# Side-chain replacements in a nanobody against a DUF2787 protein

The starting design is a 112-residue nanobody (VHH) modelled against a DUF2787 domain-containing protein from Aeromonadaceae. All structures here are computed, and effects on binding are judged by a model's score for the interface, with nothing measured.

Target sequence: MSNRDIALNWQGLSLPVSRQLAVCLTDLLNGHHPAWPQARAVTMNFRDPDYGPESGGFHPVEIRLQRQGNLWSLVYITDFSYVGMGDYAELAKEVDFDFSSQEGLVAYAHVVPLSELGEFYELWEGNFLTYLSLGVYAITVATG

Starting nanobody: EVQLVESGGGLVQAGGSLRLSCVASGITIDGRFIAWYRQPPGNERDWVATIYETFALYADSVKGRFTVSRDNAKNTLYLQMNSLEPEDTATYYCWDAQLQIWGQGTLVTVSS

Modelled complex:
Amino acid sequence: MSNRDIALNWQGLSLPVSRQLAVCLTDLLNGHHPAWPQARAVTMNFRDPDYGPESGGFHPVEIRLQRQGNLWSLVYITDFSYVGMGDYAELAKEVDFDFSSQEGLVAYAHVVPLSELGEFYELWEGNFLTYLSLGVYAITVATG
Amino acid sequence: EVQLVESGGGLVQAGGSLRLSCVASGITIDGRFIAWYRQPPGNERDWVATIYETFALYADSVKGRFTVSRDNAKNTLYLQMNSLEPEDTATYYCWDAQLQIWGQGTLVTVSS
Repeated sequence: MSNRDIALNWQGLSLPVSRQLAVCLTDLLNGHHPAWPQARAVTMNFRDPDYGPESGGFHPVEIRLQRQGNLWSLVYITDFSYVGMGDYAELAKEVDFDFSSQEGLVAYAHVVPLSELGEFYELWEGNFLTYLSLGVYAITVATG
Repeated sequence: EVQLVESGGGLVQAGGSLRLSCVASGITIDGRFIAWYRQPPGNERDWVATIYETFALYADSVKGRFTVSRDNAKNTLYLQMNSLEPEDTATYYCWDAQLQIWGQGTLVTVSS
């Protein structure tokens, strides 16, 4: 048994983060076994290696967790996509759910209180969990 | 070729209503952010509303009066404008956030 069990702190969240996502994140933390108890933050990247501005594919997702005591808390969930056309396309934050600032970014530009994004978050999370179950992502988990 | 084509603009009395359409071709409107902007005469373009699936955001100036919706079968977005005021006079544009392309615009004139 190489893993110490890790618990995710759900208190004070302004979005309806599902139990399914919580289980997934907890399993990823335990399965990748960062340098415990030395790790204070973990960044998870979900990347479709075939995603590109012309080819399409599944948008990259980044999730950051921060440790406080025995509990890990969500810091942000970010979804990226290419913006622009052809050779000018650049990868940008399309959606950002920032639990530390309690702000959300929508459509690359609109910053709103996180509490206003509950319905959108449910749509987004449902799609993300579906894609995750289909195995479309190469997943990396890094400390720091 | 990707195009956005707005229609439904015209002259309306203050307090009236209009429904604008934005027909997309070359892309499907589902799974992407599409927005309505407006440009009052002599002014810059102002954001009005953004839609993604069933989710919409509105500028404070239009909340409660304007509603965006979509019909995926017709690949069309709608802007329902109620309780129109002279300050709503503008050319209205739809805009695709990902491709950063604009439609040609449709003029709305609200008279007192």

Numbering runs sequentially along each chain, without an antibody scheme. The binder's Phe33, in CDR1, sits among target Glu94, Val95, Val106, Ala107 and Phe120. From CDR2, Tyr52 and Phe55 lean on target Phe120, with Phe55 also reaching Leu117, while Leu57 rests on target Val112. Binder Thr50 and framework Trp47 both hydrogen-bond to target His110.

In CDR3, Gln98 makes a backbone-to-backbone hydrogen bond with target Gly84, and Ala97, Gln100 and Ile101 contact target Tyr108, Val83 and Met85, respectively. Each candidate is built from and compared with the parent sequence, meaning the best design so far. Replacements are always in the binder.

## Candidate 1

With phenylalanine in place of Gly31, the design is superior by the score. This CDR1 glycine has no lasting contact, whereas the ring grazes Asn127 on a target helix. The added surface may help, though so light a touch is only a partial explanation. Phe31 joins the parent sequence.

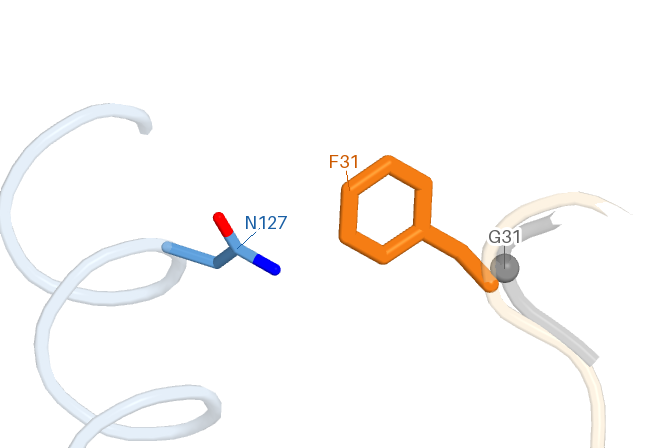
Phenylalanine in place of Gly31 near target Asn127, with the old residue gray, the new one orange and the target blue. The close-ups each come from a single predicted structure, whose polar contacts are dashed; the text counts only contacts that most of the models share.

## Candidate 2

Leucine in place of Phe31, asparagine in place of Phe33 and serine in place of Phe55 give a far inferior score. The model cannot place the binder with confidence. Three rings disappear, two of them from contact with target Phe120, and small polar groups probably cover that hydrophobic surface poorly. Their individual effects cannot be separated.

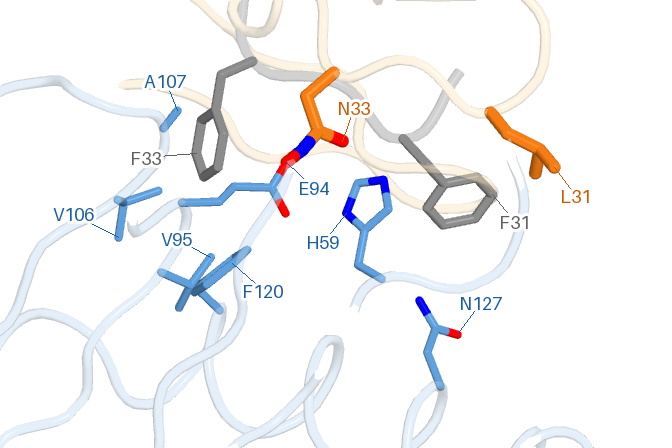
Asparagine in place of Phe33 and leucine in place of Phe31, with target residues including Val95, Phe120 and Asn127.

## Candidate 3

This one combines serine in place of Phe55 with tyrosine in place of both Ala97 and Gln98. It is far inferior by the score, and no reliable pose emerges. Serine could hardly cover target Leu117 and Phe120 as the ring does, and two tyrosines may crowd CDR3 where it meets target Tyr108 and Gly84.

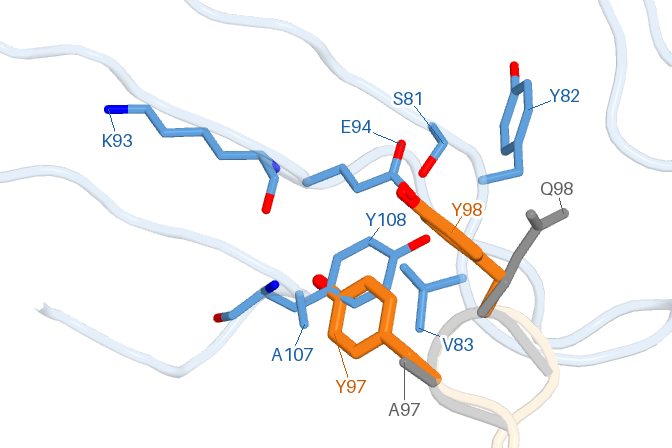
Tyrosines in place of Ala97 and Gln98, laid onto the earlier pose near target Tyr82, Val83 and Tyr108.

## Candidate 4

CDR2 takes glutamate in place of Tyr52, tyrosine in place of Glu53 and tyrosine in place of Phe55. By the score this is far inferior, and the binding position becomes uncertain. In the parent sequence, both rings lie on target Phe120 and Glu53 only brushes target Leu123. Putting a charge against Phe120 is a plausible cost, but it is not tested alone.

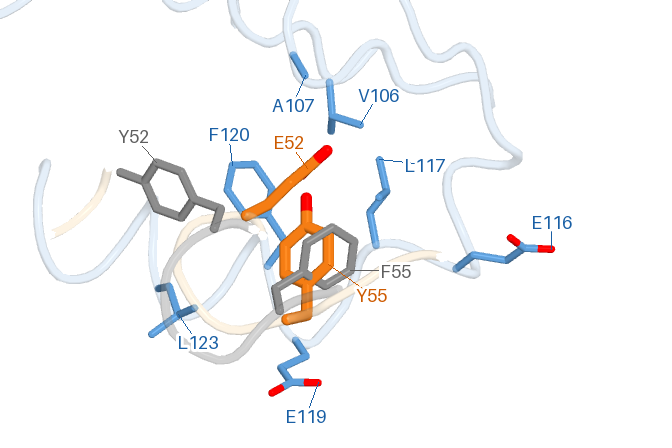
Tyrosine in place of Phe55 and glutamate in place of Tyr52, laid onto the earlier pose by target Leu117, Phe120 and Leu123.

## Candidate 5

Alanine in place of Gln98 leaves the score about level. The hydrogen bond to target Gly84 survives, since it uses only backbone atoms, and the methyl group settles against target Tyr108. The glutamine side chain appears dispensable. The parent sequence keeps Gln98 for now.

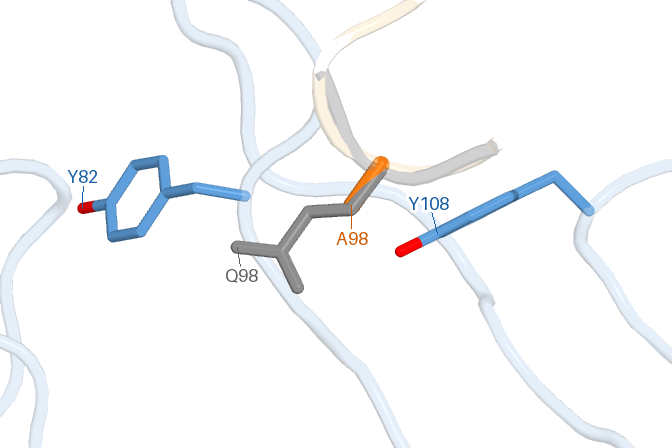
Alanine in place of Gln98, beside target Tyr82 and Tyr108.

## Candidate 6

Phenylalanine in place of Gln98 is far inferior by the score. The backbone bond to target Gly84 is gone, and the new residue merely skims target Tyr51, Tyr82, Val83, Gly84 and Tyr108. Binder Leu57 picks up target Val106 without rescuing the result. Since glutamine and alanine both keep the bond, the bulky ring probably pushes the loop out of position.

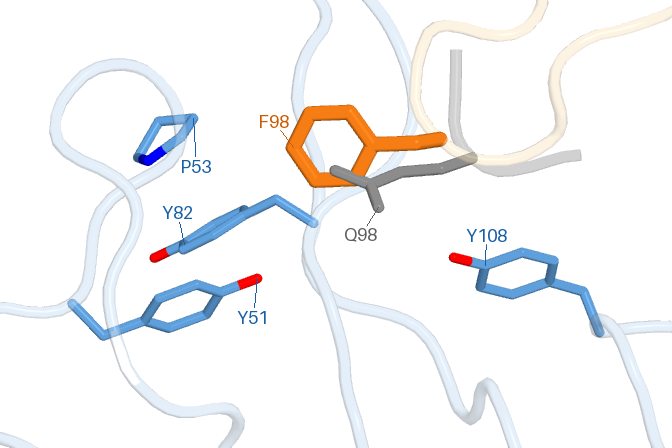
Phenylalanine in place of Gln98, among target Tyr51, Pro53, Tyr82 and Tyr108.

## Candidate 7

With phenylalanine in place of Tyr52, the score is inferior. Only a hydroxyl is removed: the ring still lies on target Phe120, and binder Leu57 again gains target Val106. The contacts do not explain the drop. Tyr52 stays.

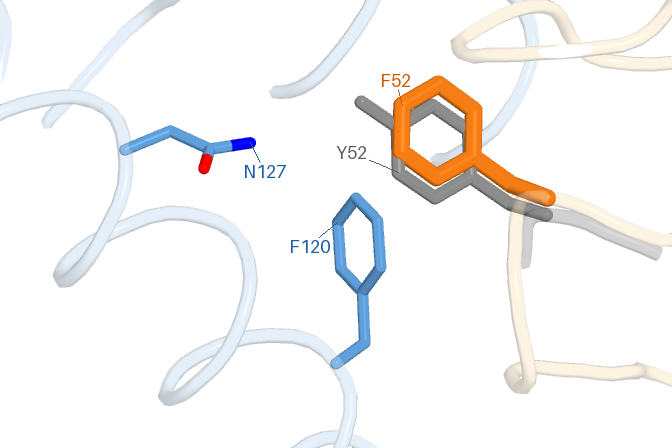
Phenylalanine in place of Tyr52, with target Phe120 and Asn127.

## Candidate 8

Methionine in place of Phe33, valine in place of Gln98 and tryptophan in place of Leu99 make a far inferior candidate by the score. It has no dependable pose. Flexible methionine may fill the ring's site by target Val95 and Phe120 less well. Branched valine could also strain the backbone bond to target Gly84, and tryptophan adds bulk where leucine meets target Met85.

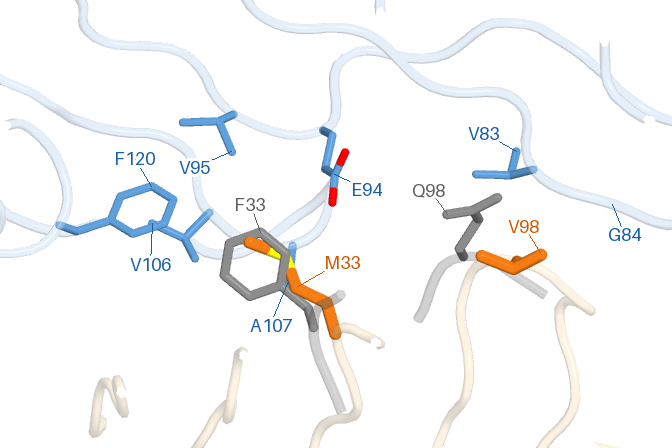
Methionine in place of Phe33 and valine in place of Gln98, with target residues including Gly84, Val95 and Phe120.

## Candidate 9

Here the replacements are serine in place of Asp30, tryptophan in place of Tyr52 and alanine in place of Gln98. The combination is superior by the score.

Trp52 keeps target Phe120 and extends along the helix to Leu123, while binder Leu57 gains target Val106. Position 30 makes no steady contact before or after, and Ala98, neutral on its own, preserves the bond to target Gly84. The larger ring is a plausible contributor, though neither it nor the serine is tested separately. All three enter the parent sequence.

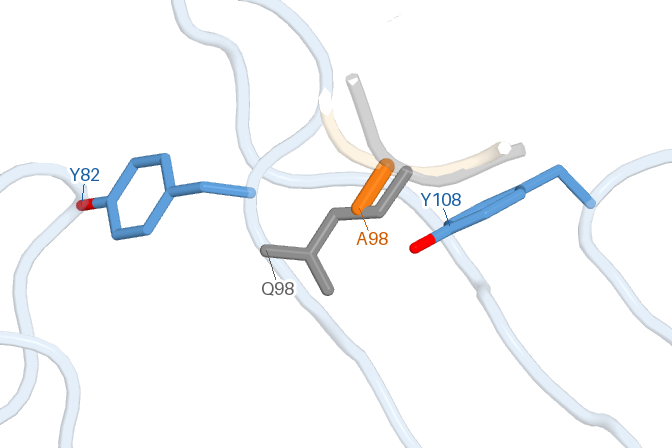
Alanine in place of Gln98, shown with target Tyr82 and Tyr108.

## Candidate 10

Tryptophan in place of Phe55 is superior by the score. The indole retains target Leu117 and Phe120 and adds Val106 and Glu119. Binder Leu57 gives up Val106, while Trp52 now also reaches target Trp124. A broader ring seems to suit this largely hydrophobic patch, where it can span helix and strand. Trp55 is carried forward.

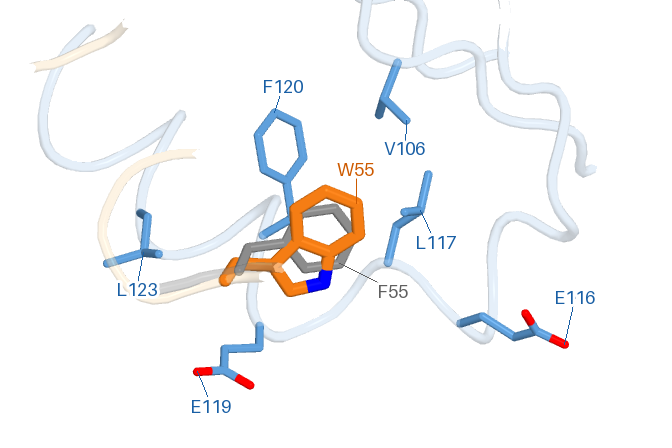
Tryptophan in place of Phe55, with target residues including Val106, Leu117, Glu119 and Phe120.

## Candidate 11

Lysine in place of Phe33 gives a far inferior score, and the model finds no convincing placement. Target Glu94 might look like a salt-bridge partner, but the ring's other neighbours, target Val95, Val106, Ala107 and Phe120, are nonpolar. Losing the ring and bringing a charge among them probably outweighs any attraction.

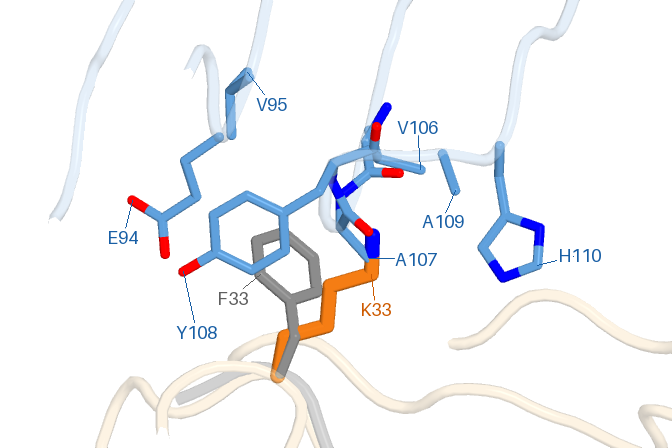
Lysine in place of Phe33, laid onto the earlier pose near target Glu94, Val95, Val106 and Ala107.

## Candidate 12

Arginine in place of Phe31, leucine in place of Trp55 and glutamine in place of Ala98 are together far inferior by the score. Phe31 rests against target Asn127 in the parent sequence, whereas arginine only grazes Asn127 and Tyr131. Leu55 keeps target Glu119 and Phe120 and adds Leu123, but loses Val106 and Leu117. Gln98 holds target Gly84 but lets go of Tyr108.

Binder Thr50 and Leu57 lose target His110, although Tyr37 gains a hydrogen bond to it. Binder Glu53 also bonds to target Asn127 and contacts Leu123. These gains apparently cannot offset the lost contacts.

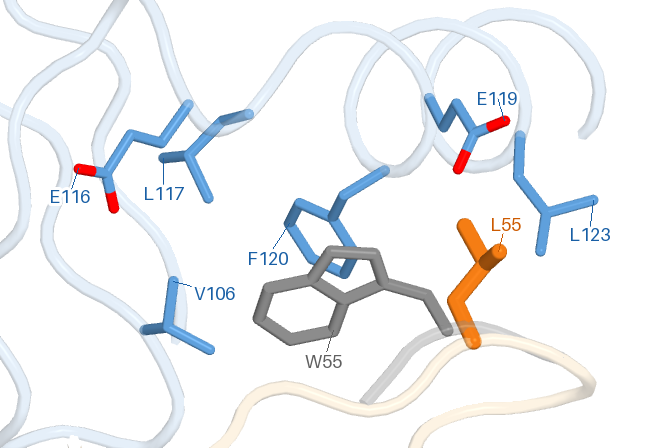
Leucine in place of Trp55, with target residues including Val106, Leu117, Phe120 and Leu123.

## Candidate 13

With arginine in place of Phe31, tyrosine in place of Phe33 and isoleucine in place of Leu57, the score is far inferior. Tyr33 hydrogen-bonds to target Glu94 and keeps Ala107 and Phe120, but loses Val95 and Val106. Arg31 trades target Asn127 for a faint touch on Tyr131, and Ile57 keeps target His110 but drops Val112.

Binder Thr50 gains packing against target His110, but Trp52 and Trp55 lose target Trp124 and Glu119, respectively. The cost probably lies in this widespread loosening, which no single replacement can be blamed for.

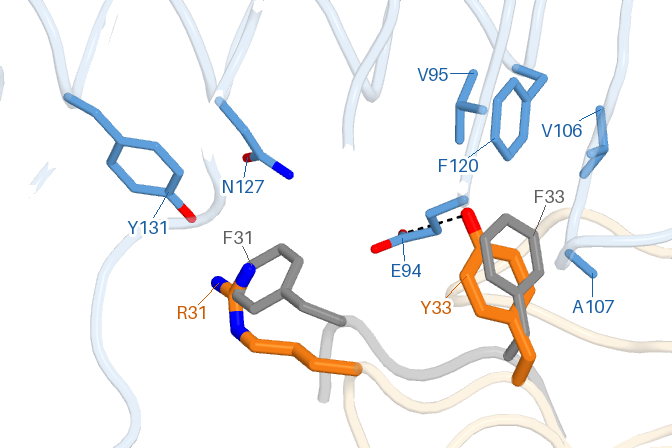
Tyrosine in place of Phe33 and arginine in place of Phe31, with target residues including Glu94, Phe120, Asn127 and Tyr131.

## Candidate 14

Leucine in place of Phe33 is far inferior by the score and leaves the pose unresolved. Leucine is nonpolar too, so hydrophobicity alone seems insufficient. The site between target Val95, Val106 and Phe120 probably needs the size and flat shape of a phenyl ring.

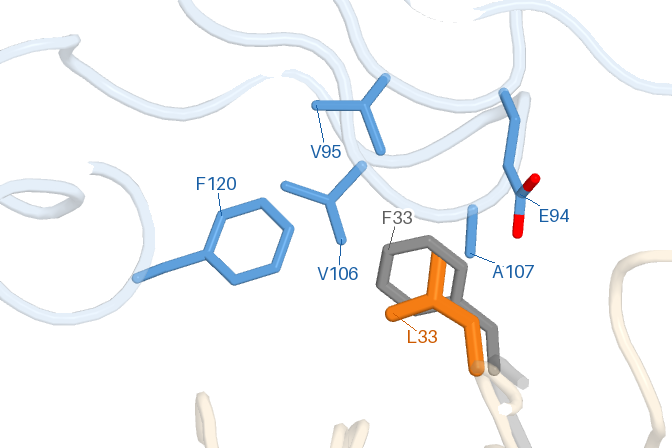
Leucine in place of Phe33, among target Glu94, Val95, Val106, Ala107 and Phe120.

## Candidate 15

Tyrosine in place of Phe33, serine in place of Leu57 and leucine in place of Ala98 yield a far inferior score, with no trustworthy pose. The hydroxyl may disturb the fit near target Val95, serine offers little surface to target His110 and Val112, and leucine may crowd target Gly84 and Tyr108. Any of these could contribute.

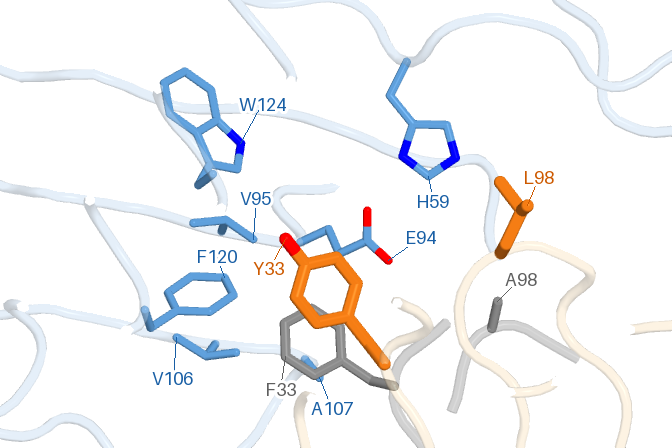
Tyrosine in place of Phe33 and leucine in place of Ala98, with target residues including Glu94, Val95 and Phe120.

## Candidate 16

This candidate has histidine in place of Thr50, isoleucine in place of Ala98 and proline in place of Leu99. By the score it is far inferior, and the binder shifts position. His50 lies against target Ala107 and His110 without threonine's hydrogen bond. Ile98 loses target Gly84 and Tyr108, Pro99 loses leucine's light touch on target Gly84 and Met85, and Trp55 slips off target Glu119. Branching next to proline may distort CDR3, though histidine could also drive the shift.

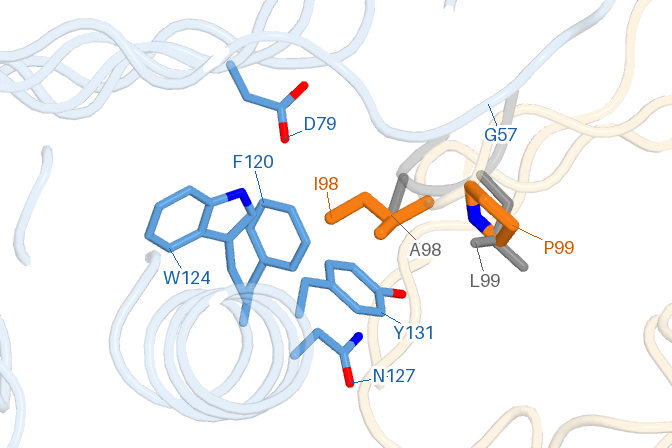
Isoleucine in place of Ala98 and proline in place of Leu99, with the old binder laid onto the new pose near target Phe120, Trp124 and Asn127.

## The resulting design and what the target wants

The best design overall is candidate 10, which carries Ser30, Phe31, Trp52, Trp55 and Ala98. It is far superior to the start by the score, and its predicted interface is confident.

Final nanobody: EVQLVESGGGLVQAGGSLRLSCVASGITISFRFIAWYRQPPGNERDWVATIWETWALYADSVKGRFTVSRDNAKNTLYLQMNSLEPEDTATYYCWDAALQIWGQGTLVTVSS

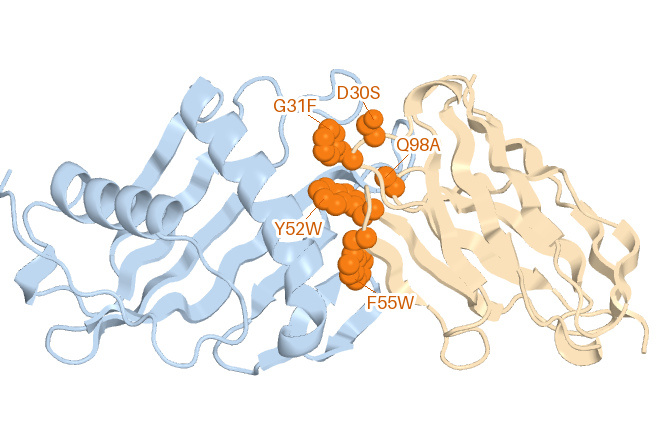
The final complex, with the target pale blue, the binder pale orange and side chains that differ from the start as orange spheres.

The predictions favor a cluster of aromatic rings around target Phe120. Binder position 33 wants phenylalanine, as every candidate that changes it is far inferior. Tryptophan at 55 spans target Val106, Leu117, Glu119 and Phe120. Tryptophan at 52 covers target Phe120, Leu123 and Trp124, although its benefit is not isolated. Phenylalanine at 31 adds contact with target Asn127.

In CDR3, the predictions favor keeping the backbone bond from position 98 to target Gly84, which alanine and glutamine both allow, with Ala97 on target Tyr108 and Gln100 on target Val83. The best design also keeps Trp47 and Thr50 bonded to target His110, and Leu57 against target His110 and Val112.

For predicted binding, avoid shrinking or charging the aromatic cluster, putting a bulky ring or branched side chain at 98, and trading hydrophobic contacts for new hydrogen bonds.